# Tuning a helical minibinder against a DUF1822 family protein

The starting design was a 73-residue helical minibinder with no reliably modelled position on its target, a DUF1822 family protein from Oscillatoriales (possibly a single domain of it). All structures and outcomes described here are computed predictions, and none was measured in the laboratory.

Target sequence: MEMKNMRSLLEKWANLEPQRCRYNSNETIEVLYKNQWHSVSQENPVRDGILIMALLEVGDERNYLYSIEKIPRPEANSDYDSEPQILVGVGMRDAWRSAEGENLASTVVELFLSEYLGCFARDN

Starting design: SRSYEIVKAHARMLRRPLLHYYLRGNMSKDEYERALAIVDEAERELLAGGVSRRERRRRIEEVQRALFRFIRR

Predicted complex (target, then binder):
Amino acid sequence: MEMKNMRSLLEKWANLEPQRCRYNSNETIEVLYKNQWHSVSQENPVRDGILIMALLEVGDERNYLYSIEKIPRPEANSDYDSEPQILVGVGMRDAWRSAEGENLASTVVELFLSEYLGCFARDN
Amino acid sequence: SRSYEIVKAHARMLRRPLLHYYLRGNMSKDEYERALAIVDEAERELLAGGVSRRERRRRIEEVQRALFRFIRR
């Protein structure tokens, strides 16, 4: 299962749900958000935002349970690099999964997309 | 402390869906109570301290797998 990285997840999405995620002629990948197709192949903050918003749009349509929490970084007496800053959880159908990480986009997108694709591949 | 806050945040995120699934009928009362006991024990263990970030993550993942069995019916 190639569910561990962003490109692999996007390719699986395009194969499973071409109405929301698709290849174009140059091997780039586009996702649907607010009824417009957006390129998501190039890594940058705009791409990350589009992916998050597209996945949240899907979640709203399917009434998923989700939570995103940022844990404040202490200022005075701690080791900043030893603890996560982002905690995310999602409940799709009959499962709850969570993840922690340092980066909002990577933590949210990888968890939500991998869980969405797992649920989508199953019947209902 | 930050460690305390992180453990409390994890426990909160584990408990929230349990109530949701119980109220929707995806989990019996007995299963819900057993699931909460699993979270409570893990929370107490992690709050007692002496575990690394890696050990905490491993324990939380273990709890998630255990809780998943109650949700699947």

## Helix 3 and its neighbours

The first mutant changed F to A at position 68, in helix 3, where no contacts could yet be assigned. Taken on its own, the substitution appeared neutral for predicted binding. The binder still had no settled placement, and the starting design remained the current lead.

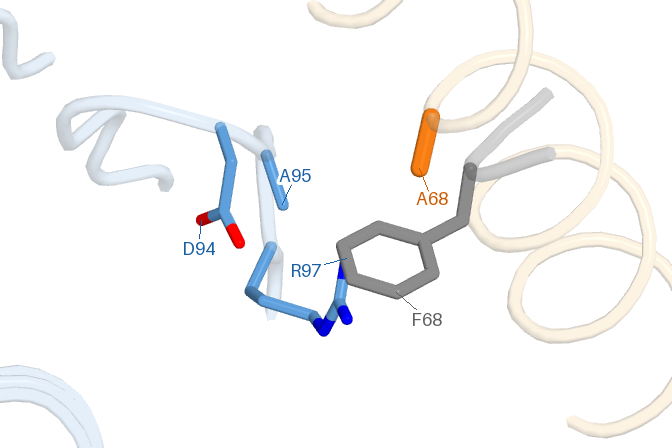
F to A at position 68 near target D94, A95 and R97, with the old side chain gray, the new one orange and target residues blue. These views use one predicted model apiece and draw its polar contacts as dashes; some don't hold up in repeat predictions, and the text doesn't count them.

The next mutant combined H to I at position 10 in helix 1 with R to H at position 56 and F to W at position 68 in helix 3, none with known contacts. Together they weakened the predicted interaction and were dropped. Placement stayed uncertain, so contacts offered no explanation.

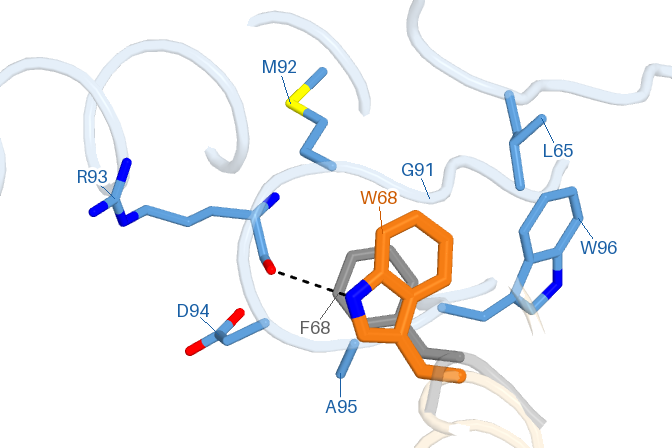
F to W at position 68 near target L65 and G91 through W96, with the old binder overlaid on the new pose.

Again from the unplaced start, K to E at position 29 in helix 2 joined Q to E at position 64 and F to A at position 68. The trio seemed to help predicted binding greatly and became the current lead. The binder now docked, with E64 lying against target R97 and hydrogen-bonding to target S98, including its backbone. A68 only grazed target D94, and E29 made no lasting contact. An acid suits the surroundings of an arginine, but the gain could not be assigned to one substitution.

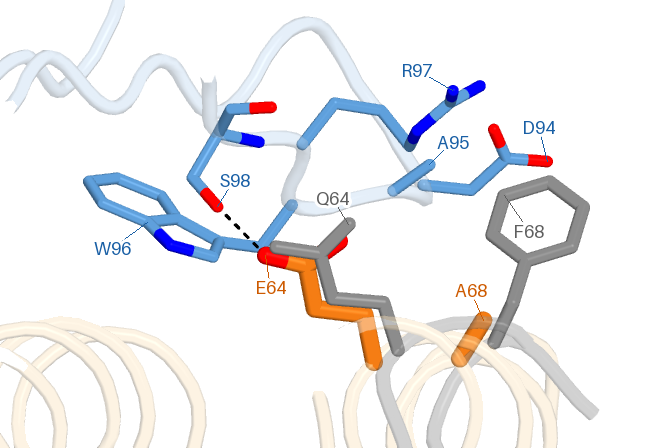
Q to E at position 64 and F to A at position 68, beside target D94 through S98.

## Along the target's strands and loops

One mutant made I to N at position 6, P to W at position 17 and E to Y at position 64. I6 had rested on target I71 and P84, P17 on target W96, and E64 on target R97 and S98. The resulting binder was predicted to grip less firmly than the current lead. W17 spread across target L65, G89 through G91 and W96, but N6 traded nonpolar packing for a hydrogen bond to target E100, and Y64 lost the bond to target S98's backbone. Those losses may have outweighed the added surface.

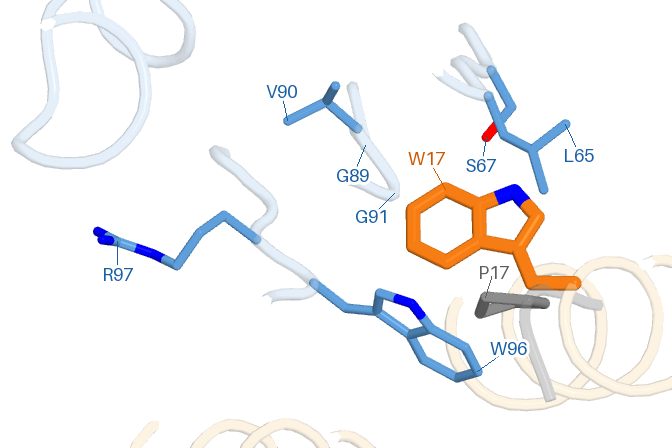
P to W at position 17, facing target L65, G89 through G91 and W96.

R to H at position 53, in helix 3, replaced a residue that formed salt bridges with target E100 and E102 and touched target S82 and P84. Predicted affinity did not depart from the current lead's, so the lead stayed. H53 merely leaned on target E100, suggesting that these salt bridges were dispensable.

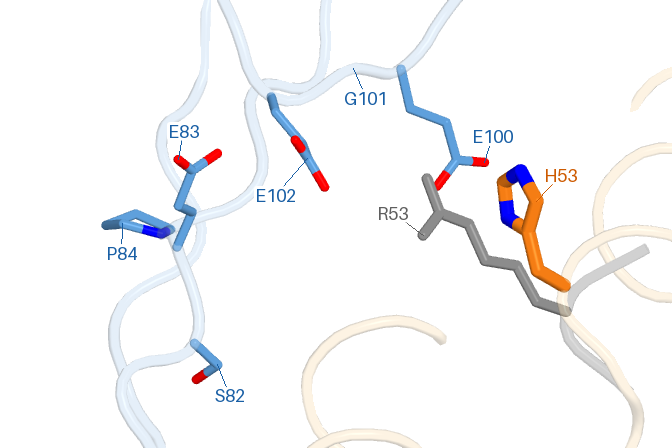
R to H at position 53, near target S82, P84, E100 and E102.

E to D at position 5 shortened a helix 1 residue that only brushed target I71. The modelled interface was plausibly as stable as before, and the substitution was not kept. D5 made the same glancing contact, so probably little was at stake.

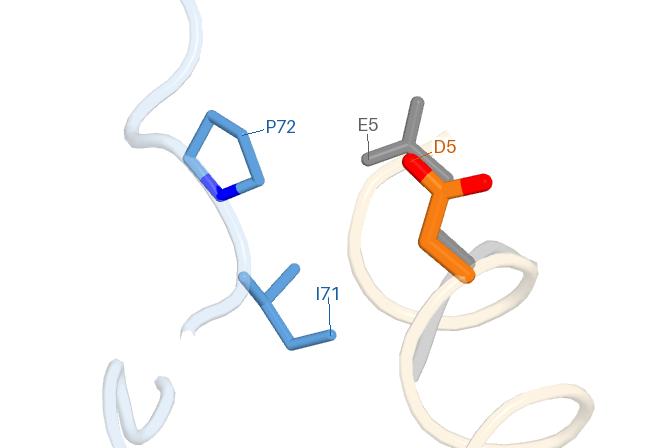
E to D at position 5, beside target I71 and P72.

I to N at position 71, late in helix 3, altered a residue resting on target D94. By itself it appeared neutral for predicted binding, and the lead was unchanged. N71 hardly reached target D94; nonpolar packing against an acidic loop residue was probably worth little.

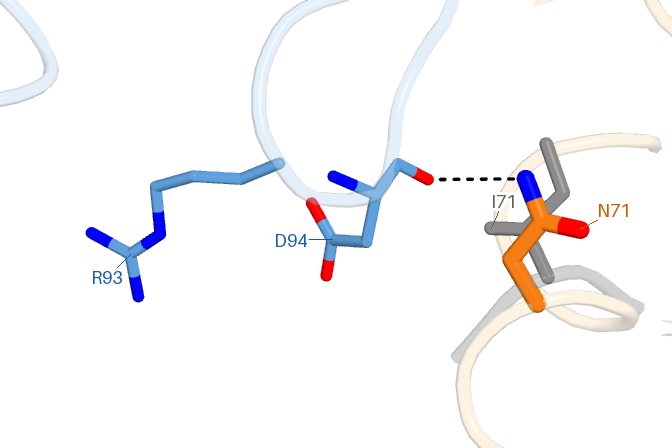
I to N at position 71, beside target R93 and D94.

## Helix 3 opposite target E83, S98 and E100

R to N at position 56 removed an arginine that formed salt bridges with target E83 and E100. This weakened the predicted interaction. N56 had no lasting target contact, and binder R53 and R57 also lost their salt bridges to target E100. A short, neutral amide presumably could neither reach this acidic patch nor offset its charge.

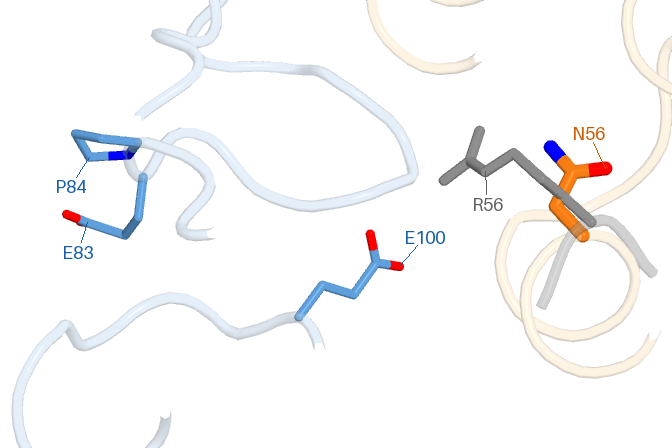
R to N at position 56, facing target E83, P84 and E100.

E to D at position 64 shortened the acid that met target R97 and S98. It seemed to hurt predicted binding. D64 kept its hydrogen bonds to target S98 but no longer lay against target R97, while binder R57 lost its bond to target S98 and binder M13 left target W96. The charge was unchanged, so glutamate's extra reach probably mattered.

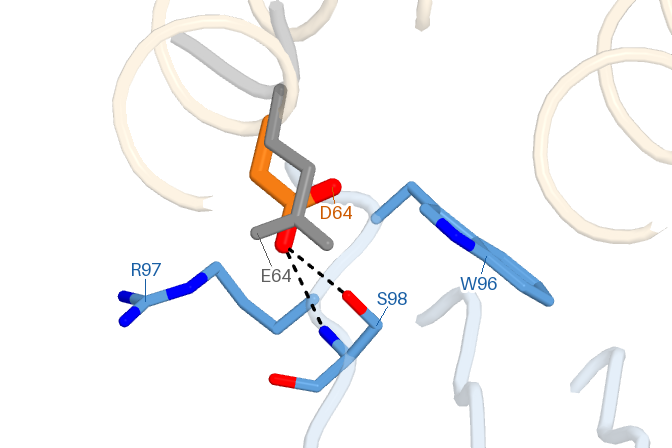
E to D at position 64, beside target W96, R97 and S98.

E to D at position 64 was then combined with E to Y at position 5 and P to G at position 17, whose original residues brushed target I71 and rested on target W96, respectively. This binder was expected to hold less firmly than the current lead. Y5 still only grazed target I71, G17 scarcely touched target L65 and W96, and D64 again missed target R97. D64 had been unfavorable alone, so the other substitutions' share was unclear.

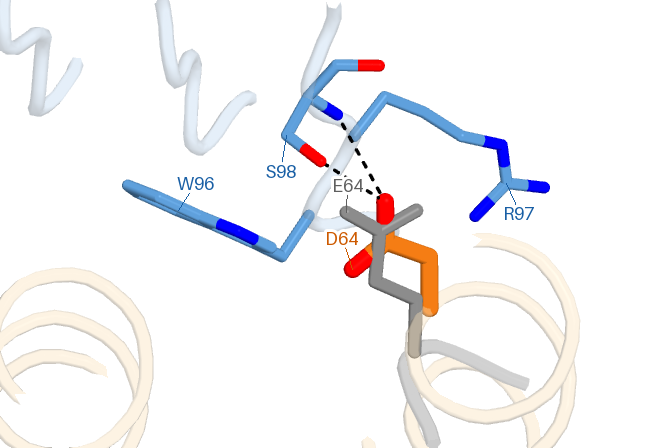
E to D at position 64 in the combined mutant, beside target W96, R97 and S98.

## Around target W96

P to E at position 17 changed only the helix 1 proline resting on target W96. Predicted affinity declined from the current lead's. E17 touched target L65 and W96, but placed a charge on a nonpolar surface, and binder R2 lost its hydrogen bond to target I71's backbone. Proline's compact, nonpolar ring may fit best here, consistent with the mutants carrying W or G.

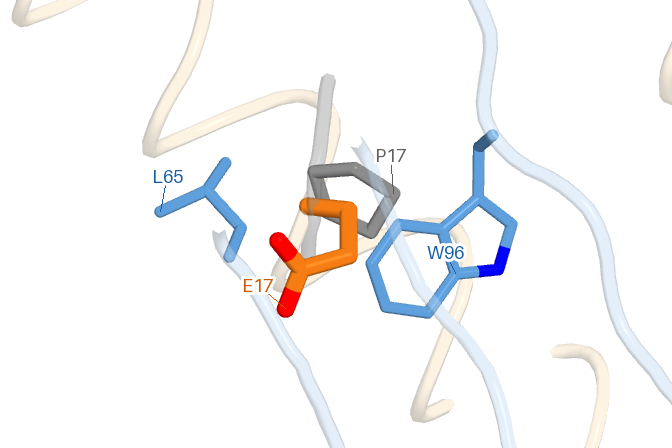
P to E at position 17, between target L65 and W96.

R to Y at position 72, at the end of helix 3, replaced a residue lying against target D94. The modelled interface was about as stable as before, and the lead stayed. Y72 covered target G91 through A95, but the broader contact brought no evident gain, perhaps because it came at the cost of a positive charge near target D94.

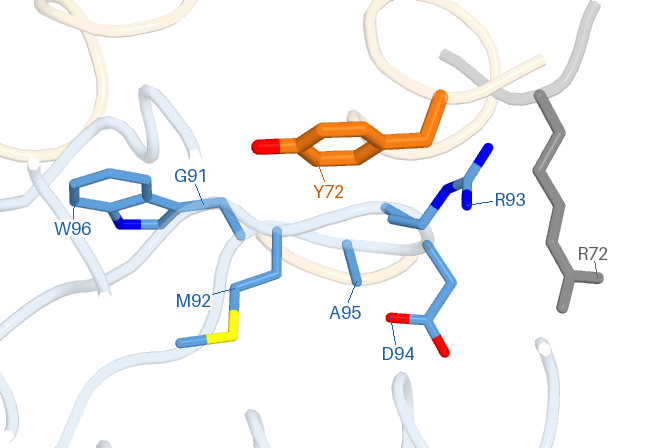
R to Y at position 72, along target G91 through W96.

Another mutant combined M to F at position 13, R to K at position 53 and R to H at position 57. M13 had packed against target L87, V88 and W96, both arginines had paired with target E100, and R57 had also bonded to target S98. Taken together, the substitutions appeared to disfavor predicted binding. F13 extended to target S67, E69 and G89, but K53 only skimmed the target and H57 kept just a hydrogen bond and packing with target E100. Weaker charge pairing was a possible cause, though no substitution was isolated.

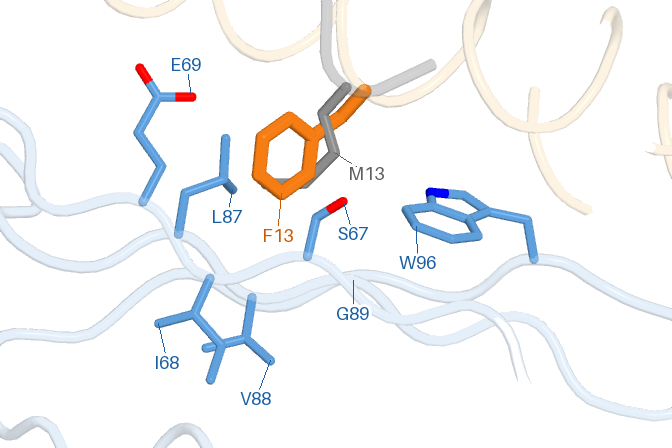
M to F at position 13, among target S67, E69, L87, V88, G89 and W96.

## Helix 1 and the loop beyond it

H to W at position 20 enlarged a helix 1 residue that sat on target L65. It strengthened the predicted interaction, and this mutant became the current lead. W20 kept the same partner, and binder S3 gained a hydrogen bond to target E83. The larger, more hydrophobic ring probably covered the leucine better.

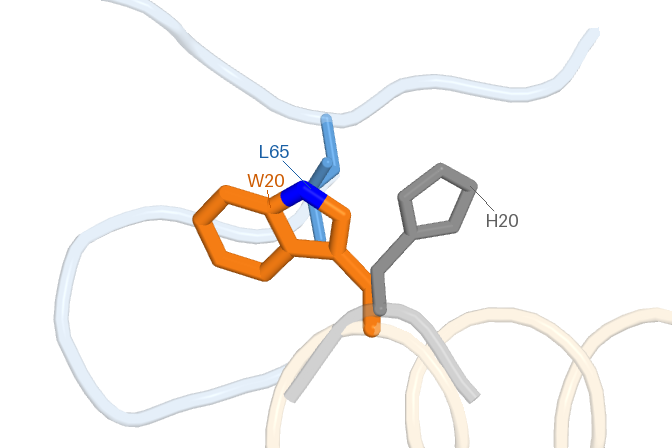
H to W at position 20, against target L65.

N to L at position 26 changed a loop residue with no lasting target contact. It seemed to help predicted binding and was carried forward. L26 also stayed clear of the target, so its own contacts did not explain the gain. Elsewhere, binder I6 reached target L87, binder R16 bonded to target S67 and binder P17 met target G91, while binder I71 left target D94. The loop may have subtly repositioned helix 1.

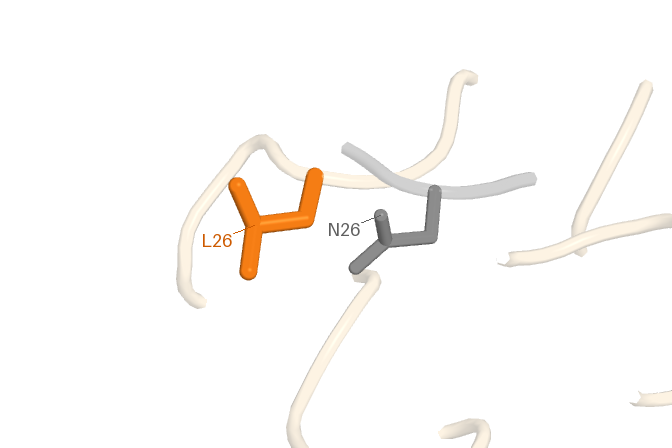
N to L at position 26, with no target residue close enough to draw.

H to R at position 10 was combined with E to A at position 64 and L to Q at position 67. H10 had touched target L87 and bonded to target E100, E64 had engaged target W96 through S98, and L67 had rested on target W96. This binder was predicted to grip far less firmly than the current lead, and its pose shifted. R10 formed salt bridges with target E83 and E100, but A64 and Q67 both lost contact. Losing helix 3's hold around target W96 was the likeliest cause, although the substitutions were not separated.

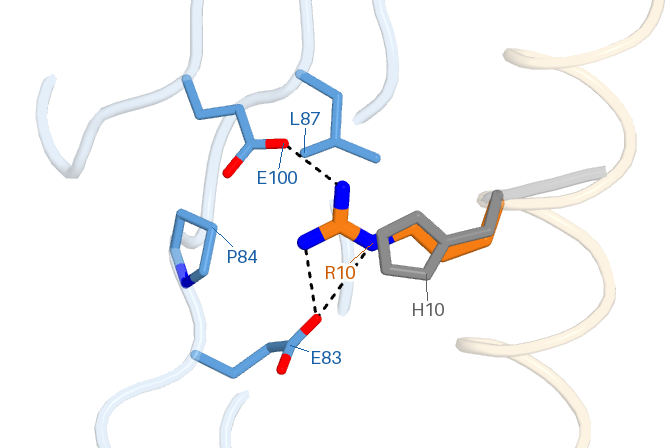
H to R at position 10 near target E83, P84, L87 and E100, with the old binder overlaid on the new pose.

## The interface as a whole

The best design carried H to W at position 20, N to L at position 26, K to E at position 29, Q to E at position 64 and F to A at position 68. It was predicted to bind far better than the start, with a confidently modelled interface.

Final design: SRSYEIVKAHARMLRRPLLWYYLRGLMSEDEYERALAIVDEAERELLAGGVSRRERRRRIEEVERALARFIRR

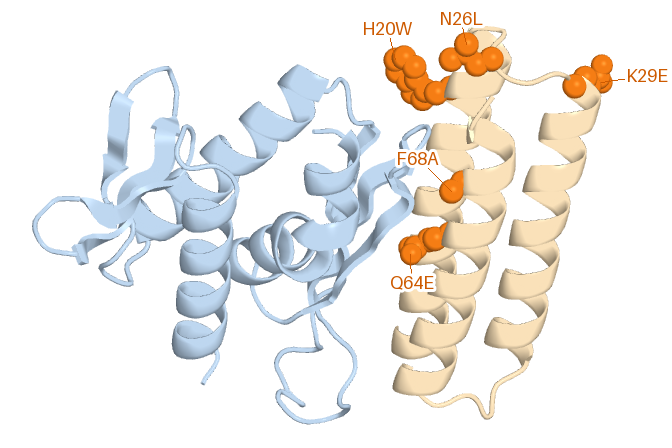
The final complex, with the target pale blue, the binder pale orange and side chains that differ from the start as orange spheres.

The predictions favored nonpolar side chains against the target's exposed strands: binder I6 and M13 near target L87, binder L14, P17, L18 and L67 around target W96, and a large aromatic at binder position 20 over target L65. Of these, only positions 17 and 20 were varied alone. The predictions also favored glutamate at binder position 64, beside target R97 and S98, and arginine at position 56, facing target E83 and E100. Leucine at binder position 26 helped without touching the target.

Binder positions 5, 53, 71 and 72 tolerated the single substitutions tried. The predictions argued against shortening E64, replacing R56 with a short neutral residue or putting an acid at position 17, and a wider footprint alone did not ensure better modelled binding.